Changing a minibinder against an F5/8 type C domain-containing protein

Target, from Archelosauria, possibly a single domain of the protein: MRKSHCRWQRIPKGNHPTGNESLPRGPGKSSPASTSPSSAPSLPFLQVFFGNVDATEVKDNRFNPPIIARYIRLHPTHYSIRTTLRMELIGCDLNSCSMPLGMENKSISNQQISASSYSENMFSSWAPSQARLNLQERSNAWKPKVNSPNEWLQVDFEKIMRVTGIVTQGAKNIFSNMFVKEFAVSSSQDGSRWTPVLQDGEEKIFKGNQNHFSTVVNSLDPPLFARYLRIHPRRWQNHIALRTEFLGCDTQQTY

Starting minibinder, 88 residues: DEDDILIIKIDDNGEGILKNYKYDDDIDELIVIYKGKTYTLKPDAEEDIIDNEDDSVEIKLDDEYKLILSMTDDGDLKAKVEEIKKKN

A model of the two together, with the target as the first chain:
């Protein structure tokens, strides 16, 4: 199991508790969650050790912030069921491949972000480097020079990444809420040849924002594997303005 | 804010200014008063709001006039009413 995503070879937990166990009260509790608080043996042990064991699976384990929890699962532990289920396998490098790739925290440098054009004047610049999610500056987004479906914003990840999501956000100018309502995506491995993301053989149109401040997440399924991505606005309110983040993980496809 | 409506009065020269405008506030309406007429503008309206490259914003008031908004270096909101050129 290569780095998959998470989730899965979960251990049923039947036998690696440790520590704090006084637990569960009864089986059969059909509804889980809201359960009492006490049902928490709590989480803390969910992660239990993955018992190195094999048998247990799995080491790939699970959940971040490790341990990952969530669930409860269920847990059989007091039920005599046991390892039978072994379906989910754990991974280590990434649980879900949906980490921010670096627009907001600036690990993607300004030089890695480019665009077809951008607006600027003596006192402000809506440059591609301003297209960072949640940027709090006066010119806090990329804004191209004109409103045209031929404009695009590009990021160079500098290596092939597995991209699983795109987050978009608009911006505000004086009394004008600006945001991209729909967009298309294309990807490239070399920066020269571009492959559009398609759905049923036609350009896929992603639904973007409906206001200037909220973020909207679009999943990419299947994921894109690419070094370069472009976002191509197709519909917008007032003016194209875009802040963005990309979700994904490094790809390590070695077999 | 409980009161998200701003009012600006345009003088006979077609100019107005609103001091202490907070750019970051979400404003629901801007009421513009010019030569006895009142116009109510909304930033989310589908009307033609044009964002210019110099960050000024143009909004159509009626068939004869448009409003141009910009910020001064002192942080005030400046408004100017201009005639819309007829298409011919």
């Amino acid at each position: 199991m290569r780095k998959s995503h998470c989730r899965w070879q979960r251990i049923p937990k039947g036998n690696h508790p440790t520590g704090n166990e006084s637990l569960p009260r009864g089986p059969g509790k059909s509804s889980p969650a809201s359960t009492s608080p006490s049902s928490a043996p709590s989480l803390p042990f969910l992660q239990v050790f993955f018992g190195n064991v094999d048998a247990t699976e799995v080491k790939d384990n699970r959940f971040n912030p490790p341990i990952i929890a969530r669930y409860i699962r269920l847990h059989p532990t007091h039920y005599s069921i046991r390892t039978t289920l072994r379906m989910e396998l754990i991974g280590c490098d990434l649980n879900s491949c949906s980490m921010p790739l670096g627009m907001e925290n600036k690990s993607i440098s300004n030089q890695q972000i480019s665009a077809s054009s951008y607006s600027e004047n003596m006192f402000s610049s809506w440059a591609p480097s301003q297209a960072r999610l949640n940027l709090q500056e006066r010119s806090n987004a990329w804004k191209p020079k004109v409103n045209s479906p031929n404009e695009w914003l590009q990021v160079d990840f500098e290596k092939i990444m597995r991209v699983t999501g795109i987050v978009t956000q608009g911006a505000k100018n004086i009394f004008s809420n600006m945001f991209v309502k729909e967009f298309a995506v294309s990807s490239s491995q070399d920066g020269s040849r571009w492959t559009p993301v398609l759905q049923d053989g036609e350009e896929k149109i992603f639904k973007g924002n409906q206001n200037h401040f909220s973020t909207v997440v679009n999943s990419l399924d299947p994921p894109l594997f690419a070094r370069y991505l472009r976002i191509h606005p197709r519909r917008w309110q007032n003016h194209i303005a875009l802040r963005t983040e990309f979700l994904g993980c490094d790809t390590q496809q070695t077999y | 804010d409980e009161d998200d409506i701003l009012i600006i009065k345009i003088d006979d020269n077609g100019e107005g200014i609103l001091k202490n405008y907070k750019y970051d506030d979400d404003i629901d309406e801007l009421i513009v008063i010019y030569k006895g007429k009142t116009y109510t503008l909304k930033p989310d309206a589908e009307e033609d709001i044009i964002d210019n490259e110099d960050d000024s914003v143009e909004i159509k008031l009626d068939d004869e006039y448009k409003l141009i908004l910009s910020m001064t270096d002192d942080g005030d909101l400046k408004a100017k009413v201009e005639e819309i050129k007829k298409k011919n």

The site centres on the target's stretch from K172 to M178, where a loop presents the hydrophobic I174 and F175. Nearby lie the target's aromatic F123 and W126, positively charged R138 and K143, and polar Q237 and N238.

Every structure and outcome here comes from a computer's prediction of the interface, with nothing measured in a lab. Each variant is made from the parent sequence, meaning the best design so far, and compared with it.

What do I27P and D73Y do together? Both sit in binder loops, where I27 rests against the target's F175 and D73 has no lasting partner on the target.

Prediction: The modelled interaction gets stronger, and both changes enter the parent sequence. P27 still meets F175, while Y73 reaches the target's F123. That added hydrophobic contact may explain the gain, though neither change is tested alone.

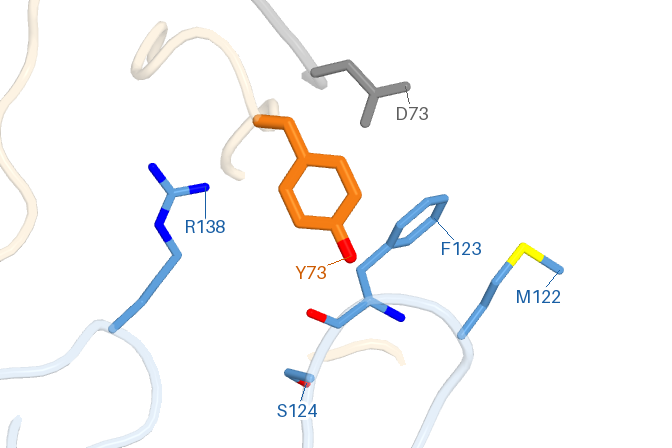
D73Y near the target's F123 and R138, with the old side chain gray, the new one orange and target residues blue. In every panel, a dashed line is a polar contact in that particular model; a bond that most other predictions lack is treated as absent in the text.

What happens with L30E, which replaces a binder strand leucine lying against the target's F175?

Prediction: This variant is predicted to bind far worse and is dropped. It cannot be placed reliably on the target, probably because a charged carboxylate is poorly suited to the hydrophobic surroundings of F175.

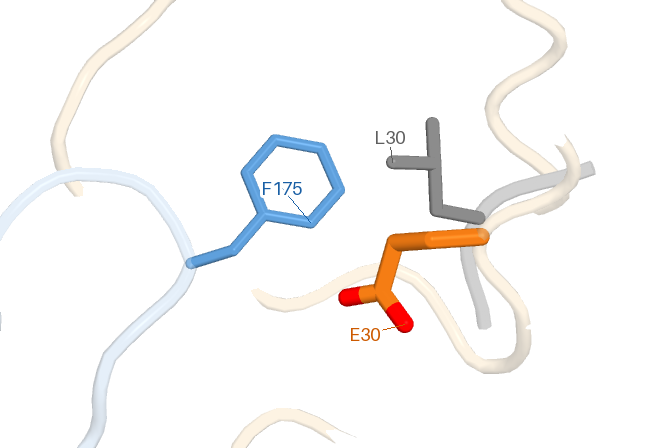
L30E beside the target's F175.

How about L30A at the same position, paired with D26S? The binder's loop residue D26 touches the target's K172 and hydrogen-bonds to its H212.

Prediction: The modelled interaction weakens, so the parent sequence stays. S26 keeps K172 but loses the H212 bond, and A30 still touches F175. Either the missing bond or alanine's thinner cover of the ring could be responsible.

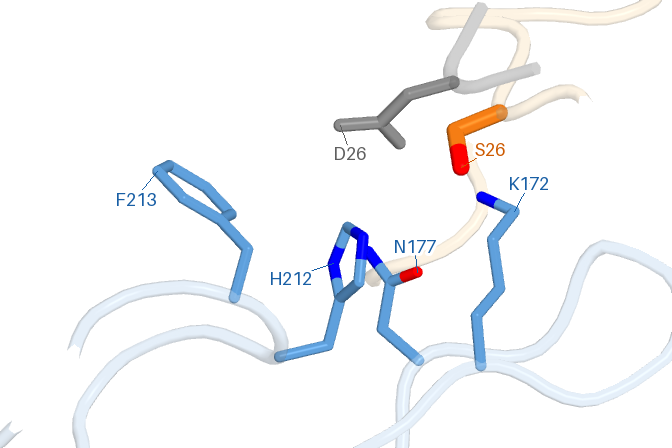
D26S with the target's K172, H212 and F213.

Does S70Y matter, at a binder strand position that only grazes the target's I174?

Prediction: Modelled binding is about the same, and the change is not kept. Tyrosine also only grazes I174, suggesting that its extra bulk finds little to engage.

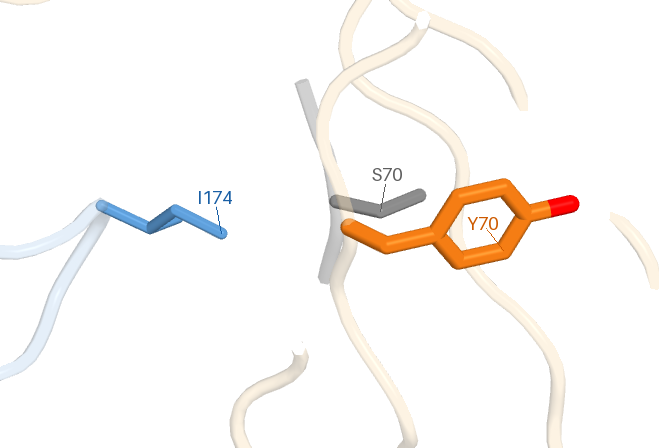
S70Y near the target's I174.

What follows from K42G with D55K, both in binder loops? K42 skims the target's F175. D55 forms a salt bridge with the target's K143 and hydrogen-bonds to its N121, S124, W126 and N173.

Prediction: Much weaker binding is expected, with no dependable placement, and both changes are discarded. Lysine at 55 plausibly repels K143 and disrupts the polar network, although glycine could also loosen the loop at 42.

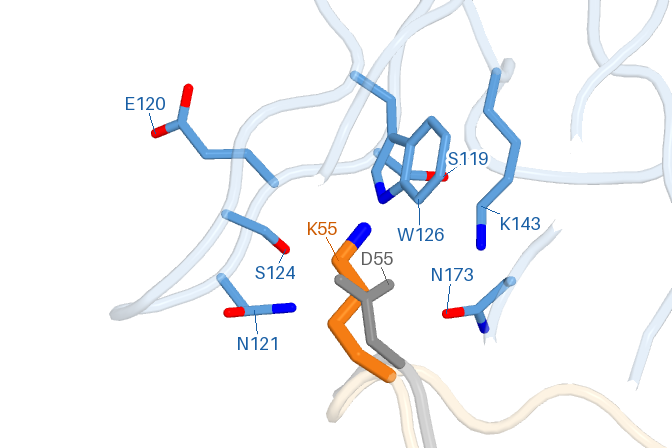
D55K laid onto the earlier design's pose, among the target's N121, S124, W126 and K143.

What does Y73L do to the binder loop position that leans on the target's F123?

Prediction: The modelled interaction holds steady, and Y73 stays. Leucine reaches F123 too, so this contact seems to need no aromatic ring from the binder.

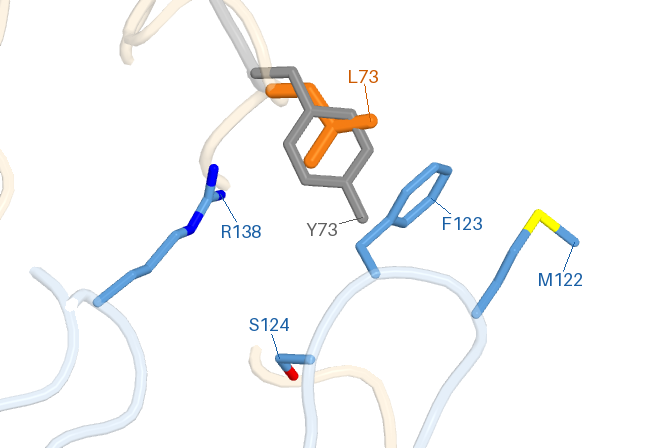
Y73L beside the target's M122 and F123.

How do P43T and V57I fare? The binder's loop residue P43 sits against the target's F175, and its strand residue V57 against I174 and S176.

Prediction: The pair is predicted to bind about as well as the parent sequence and is left out. T43 retains F175, while I57 keeps I174 and trades S176 for F175. The binder's L41 loses F175, so packing may simply be redistributed.

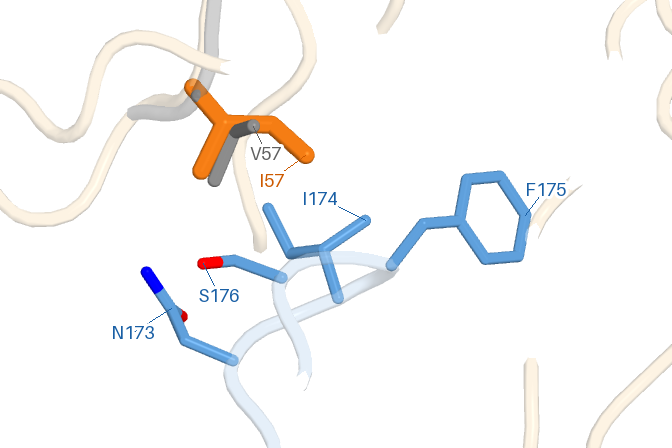
V57I with the target's I174, F175 and S176.

What is the effect of D51Y? This binder strand aspartate hydrogen-bonds to the target's S176 and touches its H239.

Prediction: The modelled interaction becomes far weaker, and D51 is retained. No trustworthy arrangement emerges, perhaps because the large ring crowds a spot that accommodates a short side chain.

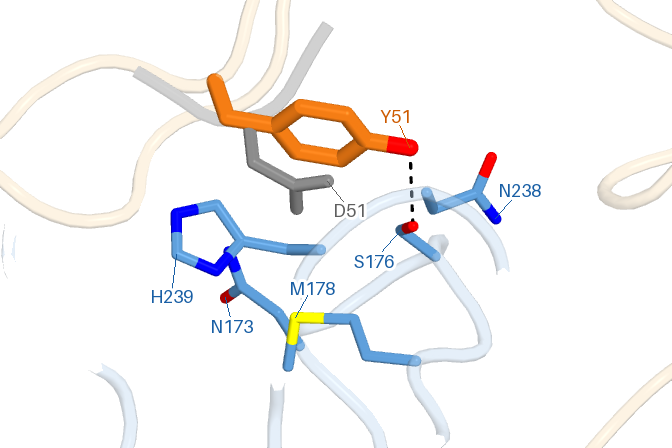
D51Y among the target's N173, S176 and H239.

What about K42I, in the binder loop that skims the target's F175?

Prediction: Expected binding is essentially unchanged, so K42 remains. Isoleucine stays at the fringe of F175. The lysine appears dispensable, which points toward D55K in the earlier pair without clearing glycine at 42.

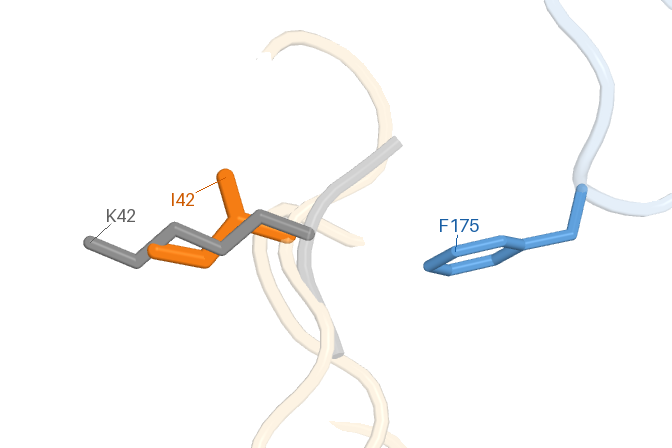
K42I near the target's F175.

What comes of D54A, where the binder's loop aspartate lightly brushes the target's N121?

Prediction: The variant is predicted to bind better and becomes the parent sequence. A54 nestles against the target's S119, E120 and N121, and its backbone hydrogen-bonds to W126. Removing a negative charge near E120 may let the loop settle closer. Elsewhere, the binder's P43 gains backbone hydrogen bonds to the target's N177 and N238, while its D51 lets go of S176 and H239.

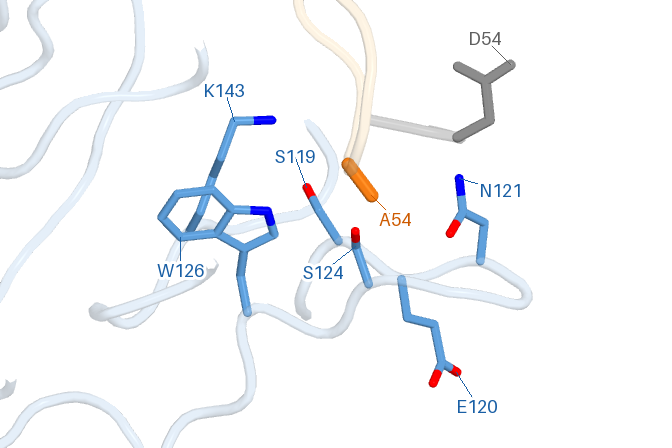
D54A by the target's S119, E120, N121 and W126, with the old binder laid onto the new pose.

What if that A54 becomes glycine, A54G, alongside D44K? The binder's loop residue D44 hydrogen-bonds to the target's N177 and, through its backbone, to Q237.

Prediction: Modelled binding falls sharply, leaving no reliable complex, and neither change survives. Glycine removes the packing methyl group and adds flexibility, while lysine may break the N177 bond. Either or both could be the cause.

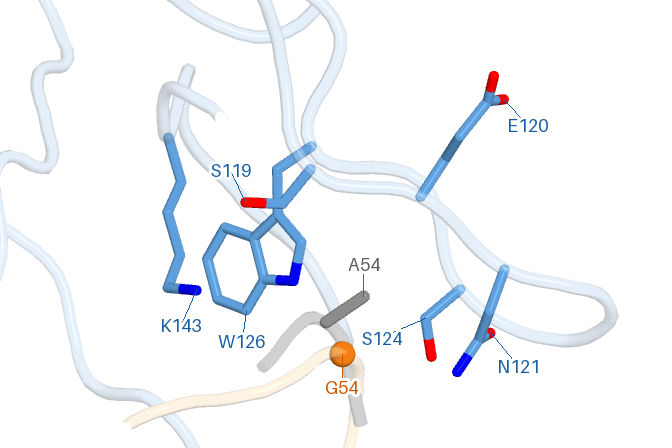
A54G laid onto the earlier design's pose, near the target's S119, E120 and W126.

Does A45S make a difference, in a binder loop that just reaches the target's N238?

Prediction: The modelled interaction strengthens, and S45 is carried forward. Serine hardly touches N238 either, so its own contacts do not explain the gain. The effect may be indirect: the binder's E46 now meets the target's Q237 and hydrogen-bonds to the N238 backbone, and the binder's Y73 backbone bonds to the target's R138.

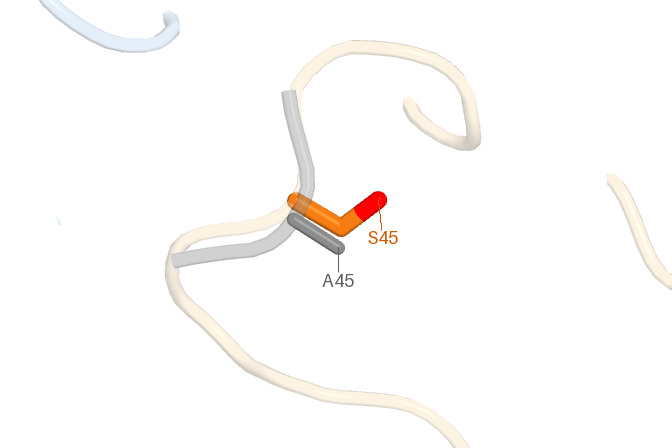
A45S, with no target residue close enough to draw.

How does M71L play out, given that this binder strand methionine lies along the target's R138?

Prediction: It is predicted to bind worse, so methionine stays. Leucine keeps R138 and adds the target's I174, but the binder's Y21 and E46 lose hydrogen bonds to K172 and N238, respectively. The branched side chain may shift the binder away from those partners.

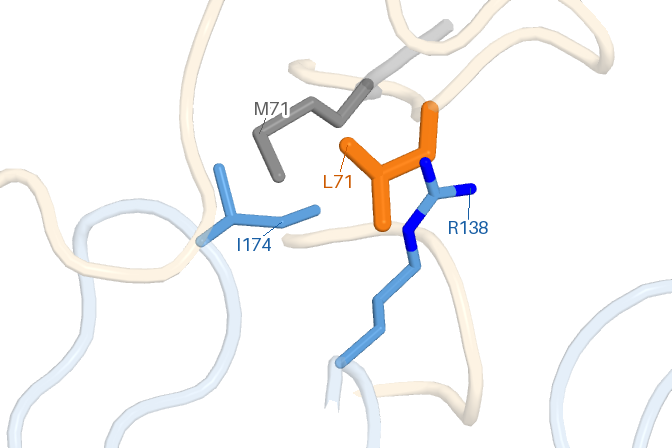
M71L with the target's R138 and I174.

What do I49M and G75D bring? The binder's loop residue I49 has only glancing contact with the target's S176 and N238, as its strand residue G75 does with R138.

Prediction: A stronger modelled interaction results, and both changes are kept. M49 remains peripheral, whereas D75 forms a salt bridge with R138. The binder's Y21 and M71 also gain contact with the target's I174, and its L41 with F175. The charge pair is a plausible cause, but the changes are not tested separately.

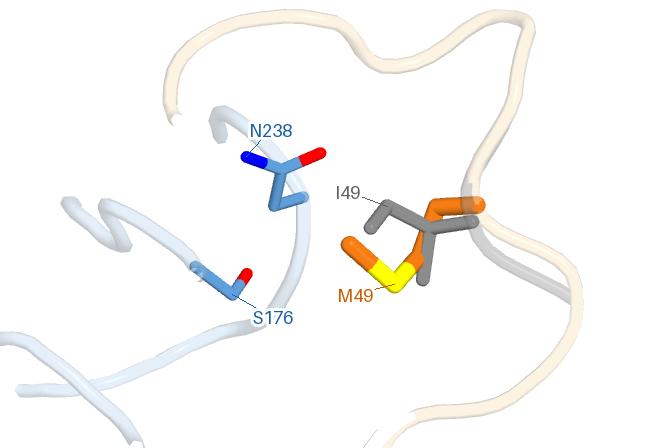
I49M near the target's S176 and N238.

The best design overall carries I27P, A45S, I49M, D54A, D73Y and G75D. It is predicted to bind far better than the start, with a confidently modelled interface.

Final sequence: DEDDILIIKIDDNGEGILKNYKYDDDPDELIVIYKGKTYTLKPDSEEDMIDNEADSVEIKLDDEYKLILSMTYDDDLKAKVEEIKKKN

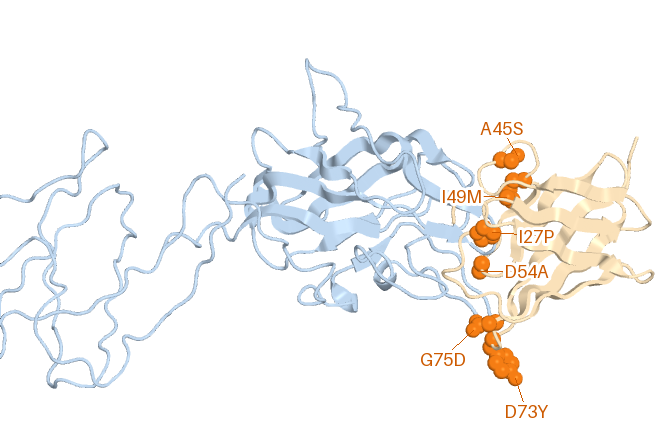
The whole final complex, with the target pale blue, the binder pale orange and side chains that differ from the start as orange spheres.

What does this target want from a binder? The predictions favor hydrophobic cover for its F175, supplied by binder P27, L30, L41, P43 and L69, and for its I174, supplied by Y21, V57 and M71. Around that centre they favor hydrogen bonds from binder Y21, Y23, D26, D44, E46, N52 and D55, with alanine at 54 and serine at 45. Tyrosine or leucine at 73 suits the target's F123, and aspartate at 75 complements its R138, though both positions improve only as part of paired changes.

The predictions disfavor glutamate at binder position 30, a bulky ring at 51 and leucine at 71. With less certainty, because they come in pairs, they also argue against shrinking 26 or 30, lysine at 44 or 55, and glycine at 42 or 54.